Acylphosphatase from Chlorobaculum tepidum offers an antibody an awkward surface: a stretch of beta sheet and an adjoining loop, with a few hydrophobic side chains scattered among acids and bases. A binder has to cover the greasy spots while finding partners for the charges it takes out of water.

Target sequence: MTEKRVHIIVSGLVQGVGFRMFVLREASARSLSGWTRNLPDGTVEVEAQGDSGRVDELIRQIRIGPSRSSVTSIKVKEIEVDTSCREFRILT

Starting Fv: VH: QVQLVQSGAEVKKPGASVKVSCKASGYTDDYDDNHWVRQAPGQGLEWMGRISPDSGTKKYAPRLQDRVTMTRDTSTSTVYMELSSLRSEDTAVYYCARGFPTEAMRYWGQGTTVTVSS VL: DVVMTQSPLSLPVTLGQPASISCKSSQSLVYPHGSNLLHWFQQRPGQSPRRLIYKAVNRASGVPDRFSGSGSGTDFTLKISRVEAEDVGVYYCMQNLQLPTTFGQGTRLEIK

Here is the predicted structure of the unmutated complex.
């Protein structure tokens, strides 16, 4: 059982379609910590941390996105864990 | 395992330029910032600048911005730092370093000694 | 520029005893999601710097558990619970929240 952290950039029709709330719900359901925010270039940025298998499940859900979205690509990088990270939040 | 290997030591005269290379191996992910940090003899660490991933955006320390140029060749996984109009106080060990922005400088090169003397 | 101030600048320590190094920043280093972008590096004699602690509290891979980081905002501490001979060197804090990235002056740890 290994913990991991990922950084994700989601491209496509992903802002203004409930994407960040979708990520919050999917991450929270899997007991993942981290955050999500909109970037000025129209993408959605996510960092998520927790059980490696649960993080992989979140990545699969992010590639799907909420019904109003259209995900054209995602970019995923594994990064070092942050022991001070305890919940999942939307950043403004 | 990531390794950063820098070009060899240089001896330069005042007024010349130096270009130091830093080649990454063991890692193909180009999402890291590439930094240069120097250390004069007996002194602390001085950040010189960085090249950001993907966009190639460059940020230089204000004290050096008129004399430093950083470039990246993604096809060879190599970054370069060029410092012009060298002075004796530029004598230092020059380090390259890499890391994702929130990971800081996770990986460091072995250092390149640049000696500026008449 | 964010000024990073370390104390002490020279730290002689008896083997097996604890050591503590302070780093104070001129501005808060708290990132929006609560992490502090304050990092600690070790430079052993004749070697390149090595990252010890990232984001104030996280020990880097391969770093012994006698090293720990703490603090938040503007006040940070690196502790070594029991100093060993291999710990000799200079220790730097660094912030990368604000450009330009800045280092503290360094703390030279020596065995007395």
């Amino acid at each position: 059982m290994t913990e991991k952290r990922v950084h994700i950039i989601v491209s496509g029709l992903v802002q203004g379609v409930g994407f960040r709330m979708f990520v919050l719900r999917e991450a929270s359901a899997r007991s993942l910590s981290g955050w999500t925010r909109n970037l000025p270039d129209g993408t959605v940025e996510v960092e998520a941390q927790g059980d490696s298998g649960r993080v992989d499940e979140l990545i699969r859900q992010i590639r799907i996105g909420p019904s109003r979205s259209s995900v054209t690509s995602i970019k995923v990088k594994e990064i070092e864990v942050d022991t001070s990270c305890r919940e999942f939040r939307i950043l403004t | 395992q990531v390794q950063l290997v820098q070009s060899g030591a240089e001896v330069k005269k005042p007024g010349a330029s130096v270009k130091v290379s830093c080649k990454a191996s063991g890692y193909t992910d180009d999402y890291d910032d590439n930094h240069w940090v120097r250390q004069a003899p007996g002194q602390g660490l001085e950040w010189m600048g960085r090249i950001s991933p993907d966009s190639g955006t460059k940020k230089y320390a204000p004290r050096l911005q008129d004399r430093v140029t950083m470039t990246r060749d993604t096809s060879t996984s190599t970054v370069y730092m060029e410092l012009s109009s060298l002075r004796s106080e530029d004598t230092a060990v020059y380090y390259c370093a890499r890391g994702f922005p929130t990971e800081a400088m996770r990986y460091w090169g072995q250092g390149t000694t640049v000696t500026v003397s008449s | 520029d964010v000024v990073m101030t370390q104390s002490p600048l020279s730290l002689p320590v008896t083997l097996g005893q604890p050591a503590s190094i302070s780093c104070k920043s001129s501005q808060s280093l708290v990132y929006p999601h609560g992490s502090n972008l304050l990092h600690w590096f070790q430079q052993r004699p004749g070697q390149s710097p090595r990252r010890l602690i990232y984001k104030a509290v996280n020990r880097a891979s391969g770093v012994p558990d006698r090293f720990s980081g703490s603090g938040s905002g503007t006040d940070f501490t690196l502790k070594i619970s029991r100093v060993e001979a291999e710990d000799v060197g200079v220790y730097y804090c660094m912030q990368n929240l604000q450009l330009p990235t800045t280092f503290g002056q360094g703390t030279r740890l020596e065995i007395k």

Every structure and change in binding described here was predicted, and none was measured. Numbering is sequential along each chain. Antibody residues are marked VH or VL, and unmarked residues belong to the target.

At the start, VH F100 lay against H7, K77 and I79, while VH D29 and VH D32 paired with K77. On the acidic loop, VH R106 and VL R51 met E80, and VL K55 met D82. Each mutant was compared with the parent sequence, the best design up to that point.

## Mutant 1

VH Y31E and E103T, with VL P32L and T101P, scored level with the parent sequence and were dropped. VH E31 added a salt bridge to K75, and VL L32 settled against W35, R37 and L91. However, VH T103 gave up the packing on I79 and the hydrogen bond to the E80 backbone, and VL S35 let go of D82. Gains and losses may have cancelled.

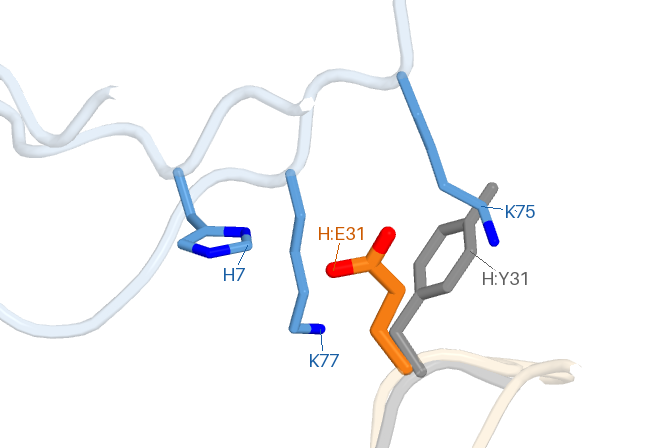
VH Y31E beside H7, K75 and K77, with the old side chain gray, the new one orange and target residues blue. Dashes in these pictures mark polar contacts in a single prediction; a bond that most other predictions lack is treated as absent in the text.

## Mutant 2

Combining VH Y27E with VL V57T and N58H put the design far below the parent sequence. No reliable pose emerged. Of the replaced residues, only VL N58 had been closely engaged, hydrogen bonding to D82 and T83, so losing its small amide is the likeliest cause.

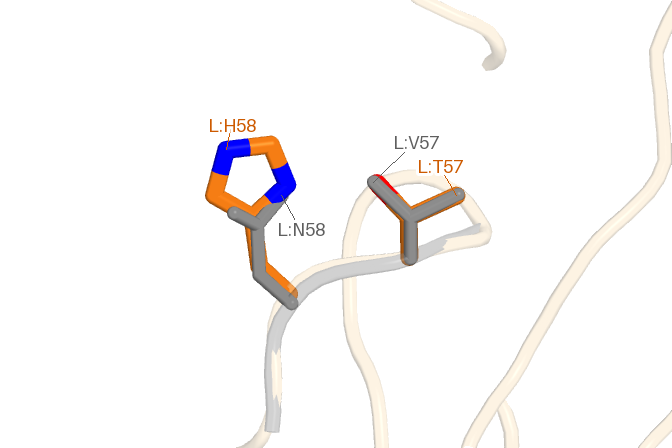
VL N58H and V57T, with the old binder laid onto the new pose.

## Mutant 3

VH D54E and T57E plus VL H33S made no real difference, and the parent sequence stood. The longer VH E54 reached K75 for a salt bridge, while VH E57 stayed clear of the target. VL S33 kept the histidine's contact with W35 and added a backbone hydrogen bond to R89, and VL Y31 bonded to R37. Losing the bridge from VH D29 to K77 may have offset these gains.

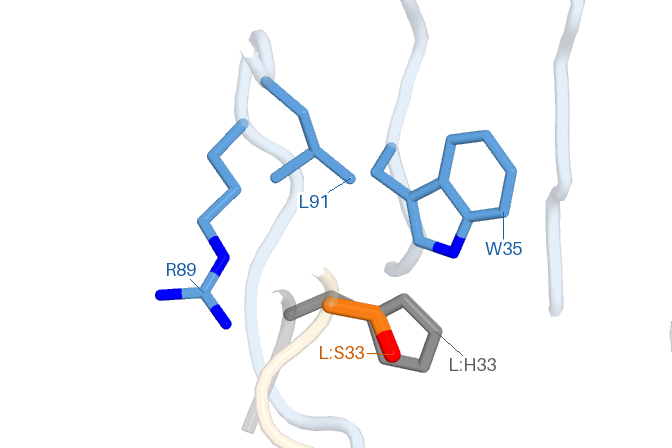
VL H33S with W35, R89 and L91.

## Mutant 4

VH D54E and VL H33S, now with VH A104P, scored above the parent sequence and were all carried forward. VH E54 again paired with K75, VL S33 rested on W35 and VL Y31 bonded to R37, but this time VH D29 kept its bridge. VH P104 made no lasting contact. Proline may have stiffened CDR-H3, although the absence of VH T57E also separated this mutant from the previous one.

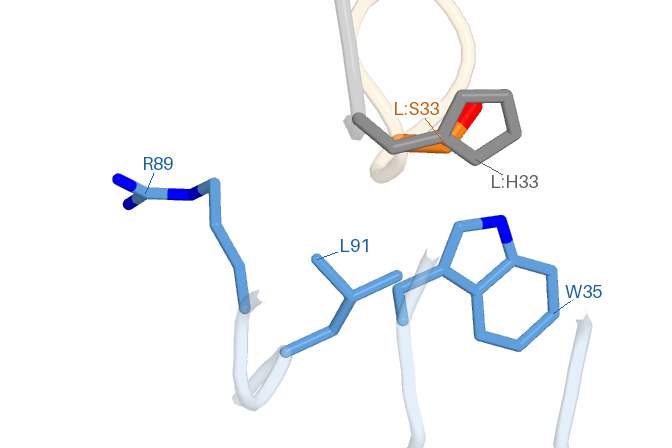
VL H33S shown against W35, R89 and L91.

## Mutant 5

With VH E103Q and VL S33H and A60S, the design tied with the parent sequence and was not kept. Glutamine removed a negative charge beside E80 while preserving the hydrogen bond to its backbone. The restored histidine lay on L91 instead of W35, and VL S60 touched nothing. VH Y31 gained a hydrogen bond to K75, but the links from VH E54 to K75 and VL Y31 to R37 disappeared, perhaps masking any benefit.

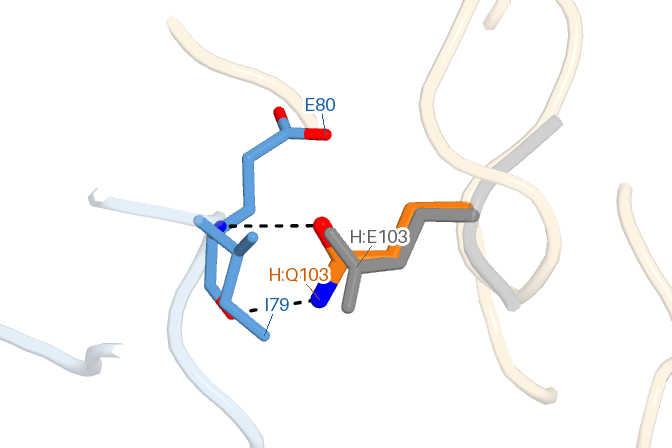
VH E103Q next to I79 and E80.

## Mutant 6

VH N34E and E103R scored about the same as the parent sequence, which stayed in place. The arginine kept the E80 backbone bond, lay against I79 and bridged to E47 and D82, while VH E34 made no contact. Its nearness to R5, and the lost bond from VL S35 to D82, may have absorbed the gain.

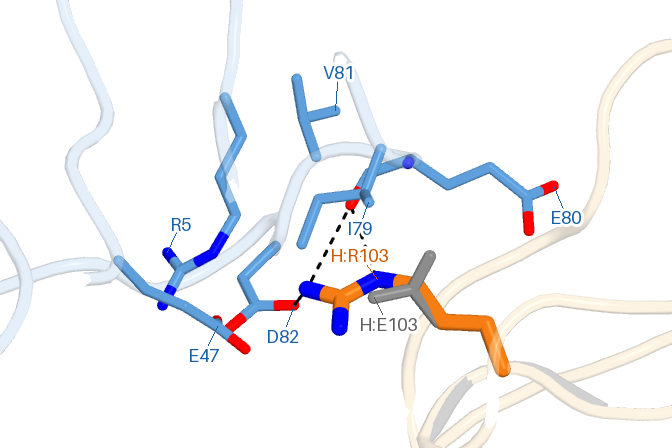
VH E103R among R5, E47, I79, E80 and D82.

## Mutant 7

VH Y31W and P101R with VL V57A came out even and were set aside. The broader tryptophan ring extended the tyrosine's packing from K75 and K77 to H7 and I9. VH R101 paired with E45, though close to the positive R37, and VL A57 only grazed T83. Possibly balancing this, VH E54 lost K75, VH E103 lost its backbone bond to E80, and VL Y31 lost R37.

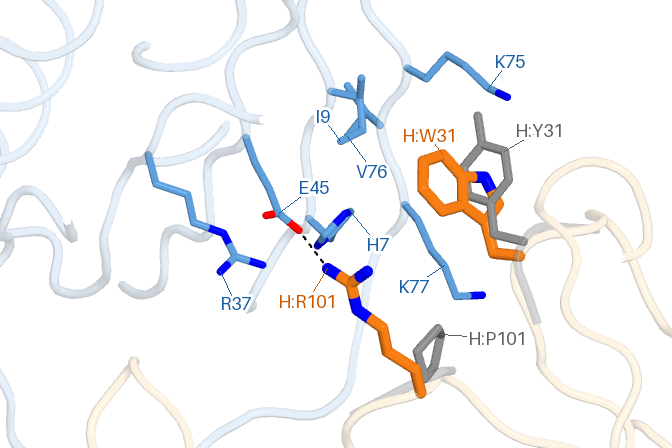
VH Y31W and P101R with H7, I9, R37, E45, K75 and K77.

## Mutant 8

VH Y31R, S52K and E103Q, together with VL T101P, matched the parent sequence without displacing it. VH R31 traded packing on K75 for a hydrogen bond to H7, and VH Q103 lay against I79 and E80. Neither VH K52 nor VL P101 engaged the target. The links from VH E54 to K75 and VL Y31 to R37 were lost, and VH R98 came near the like-charged K77, which may have cancelled any gain.

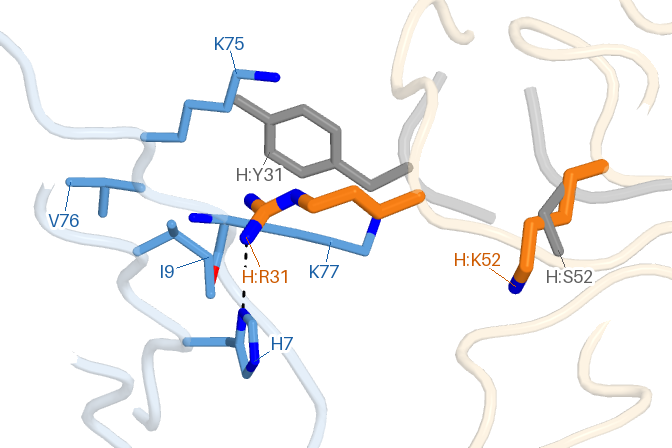
VH Y31R and S52K with H7, I9, K75 and K77.

## Mutant 9

VH Y31W, P101R and E103Q with VL T101Y scored above the parent sequence and replaced it. Tryptophan again added H7 and I9, and glutamine held the E80 backbone without the charge repulsion. Neither VH R101 nor VL Y101 made steady contact. Unlike in mutants 5, 7 and 8, the links from VH E54 to K75 and VL Y31 to R37 survived. That may be why this combination paid off, though no single mutation can take the credit.

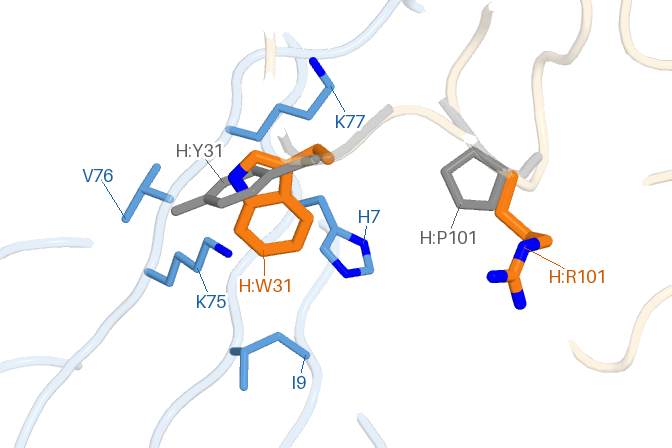
VH Y31W and P101R with H7, I9, K75, V76 and K77.

## Mutant 10

The mutant carrying VH F100Q and Q103R with VL Y31W and V57Q fell far below the parent sequence. VH Q100 kept I79 but lost H7 and K77, and VH W31 slipped off I9. VL W31 leaned on R37 without the tyrosine's hydrogen bond, while VL Q57 stayed peripheral. VH R103 made the contacts tolerated in mutant 6, so suspicion falls mainly on the missing phenyl ring, and perhaps on VL Y31W.

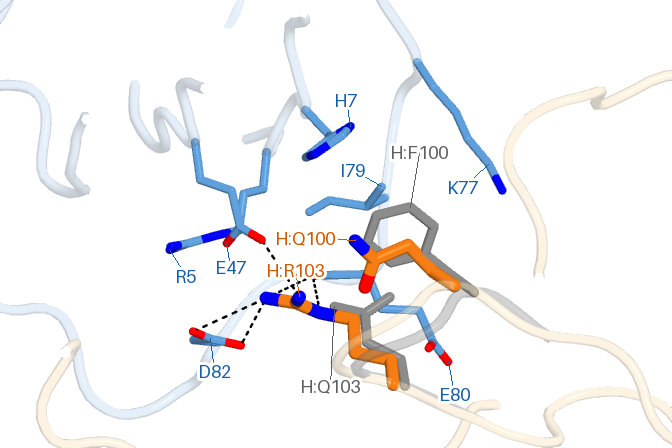
VH Q103R and F100Q among R5, H7, E47, K77, I79, E80 and D82.

## Mutant 11

VH Y27Q and F100Y plus VL S35Q also scored far below the parent sequence. VH Y100 hydrogen bonded to H7 and E47 but no longer touched K77, and VL Q35 kept the bond to D82. The contacts do not readily explain so large a drop. Burying a hydroxyl may have been costly, or VH Y27, also replaced in mutant 2, may have supported CDR-H1 without touching the target.

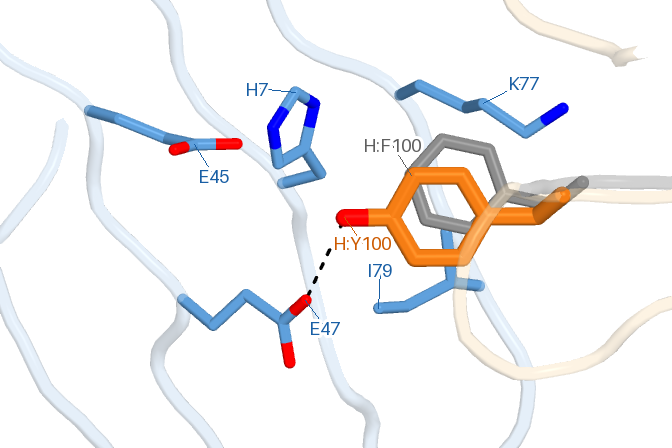
VH F100Y with H7, E45, E47, K77 and I79.

## Mutant 12

VH K58T and VL Y101P edged slightly above the parent sequence, and both were kept. Neither position contacted the target before or after, so the effect was presumably indirect. VH R101 now bridged to E45, at the price of approaching R37.

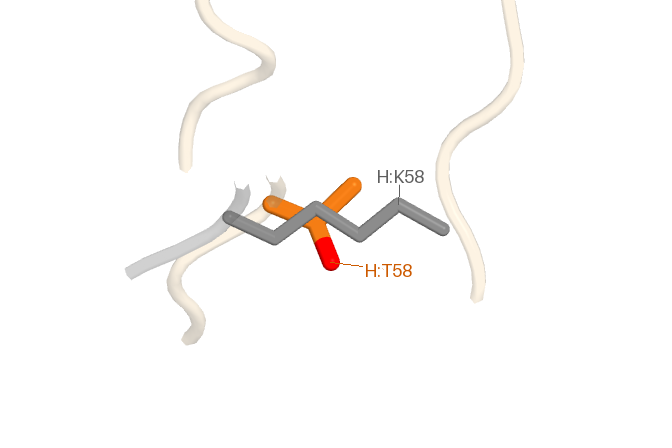
VH K58T, with no target residue near enough to draw.

## Mutant 13

VL Y54N and N58Y scored far below the parent sequence. VL Y54 had covered E80 and bonded to the V81 backbone, and the shorter asparagine did neither. VL Y58 lay against D82 and T83 but lost the hydrogen bonding to T83. The links from VL S35 to D82 and VH R101 to E45 went too. Bulk apparently could not replace well-placed polar groups on this loop.

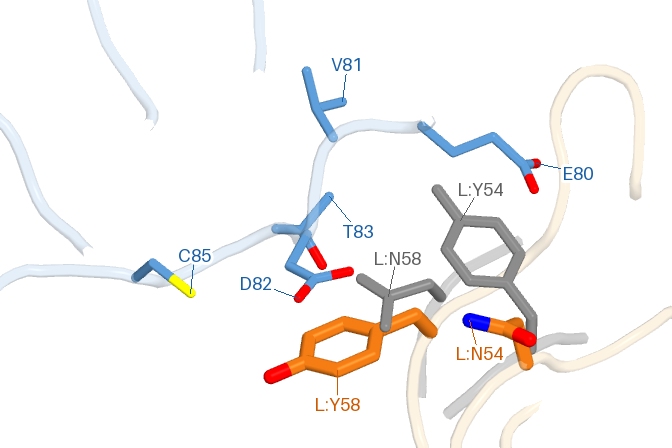
VL N58Y and Y54N along E80, V81, D82 and T83.

## Mutant 14

VH W31Y, F100H and R101I with VL S33Y landed far below the parent sequence. With no trustworthy pose, the new contacts could not be read. Tyrosine at VH 31 and a nonpolar residue at VH 101 had been tolerated earlier, which points tentatively to the more polar ring at VH 100 or to crowding by VL Y33 near W35.

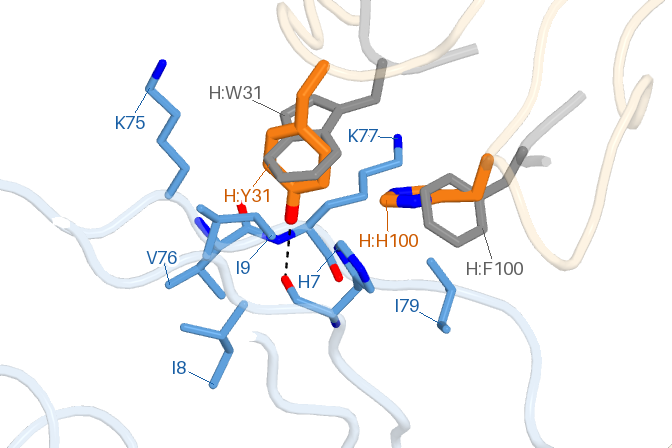
VH W31Y and F100H with H7, I9, K75, K77 and I79.

## Mutant 15

VH P53L and R101E scored on a par with the parent sequence and were not adopted. Reversing the charge removed both the attraction to E45 and the repulsion from R37, suggesting that the arginine's net contribution was small. VH L53 made no contact, although a new bridge from VH D30 to K75 and wider packing by VH W31 may have compensated.

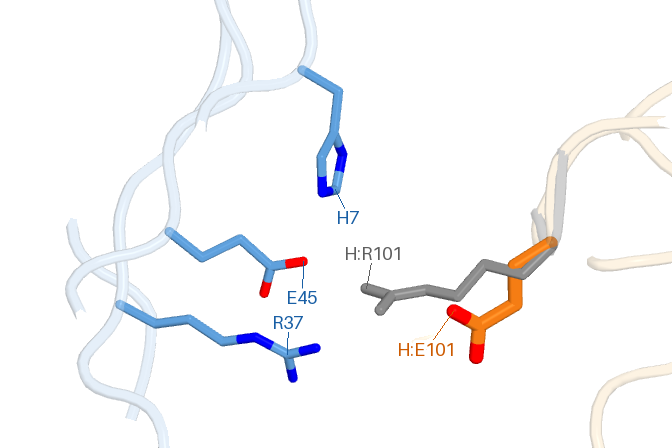
VH R101E with H7, R37 and E45.

## What the target asks of a binder

Mutant 12 was the best design, and in predicted binding it scored far above the start. It carried VH Y31W, D54E, K58T, P101R, E103Q and A104P, with VL H33S and T101P.

Final Fv: VH: QVQLVQSGAEVKKPGASVKVSCKASGYTDDWDDNHWVRQAPGQGLEWMGRISPESGTTKYAPRLQDRVTMTRDTSTSTVYMELSSLRSEDTAVYYCARGFRTQPMRYWGQGTTVTVSS VL: DVVMTQSPLSLPVTLGQPASISCKSSQSLVYPSGSNLLHWFQQRPGQSPRRLIYKAVNRASGVPDRFSGSGSGTDFTLKISRVEAEDVGVYYCMQNLQLPPTFGQGTRLEIK

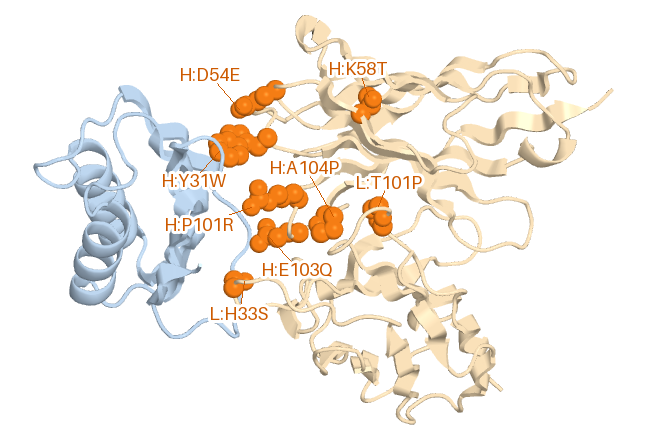
The final complex, with the target pale blue, the binder pale orange and side chains that differ from the start as orange spheres.

On the sheet, the predictions favored aromatic packing ringed by acids: phenylalanine at VH 100 over H7, K77 and I79, tryptophan at VH 31 reaching I9, and VH D29, D32 and E54 facing K75 and K77. On the acidic loop, they favored keeping the basic VH R106, VL R51 and VL K55, though these were never varied, alongside neutral hydrogen bonding from VH Q103, VL S35, VL Y54 and VL N58. At the edge, the preferred designs had a small VL S33 beside W35 and VL Y31 bonded to R37.

The predictions argued against replacing VH F100, VL Y54 or VL N58, and possibly VH Y27. Every mutant that altered one fell sharply, though always with other mutations present. New salt bridges often brought nothing when existing bonds were lost, and the clear gains came from adding contacts while leaving that polar network intact.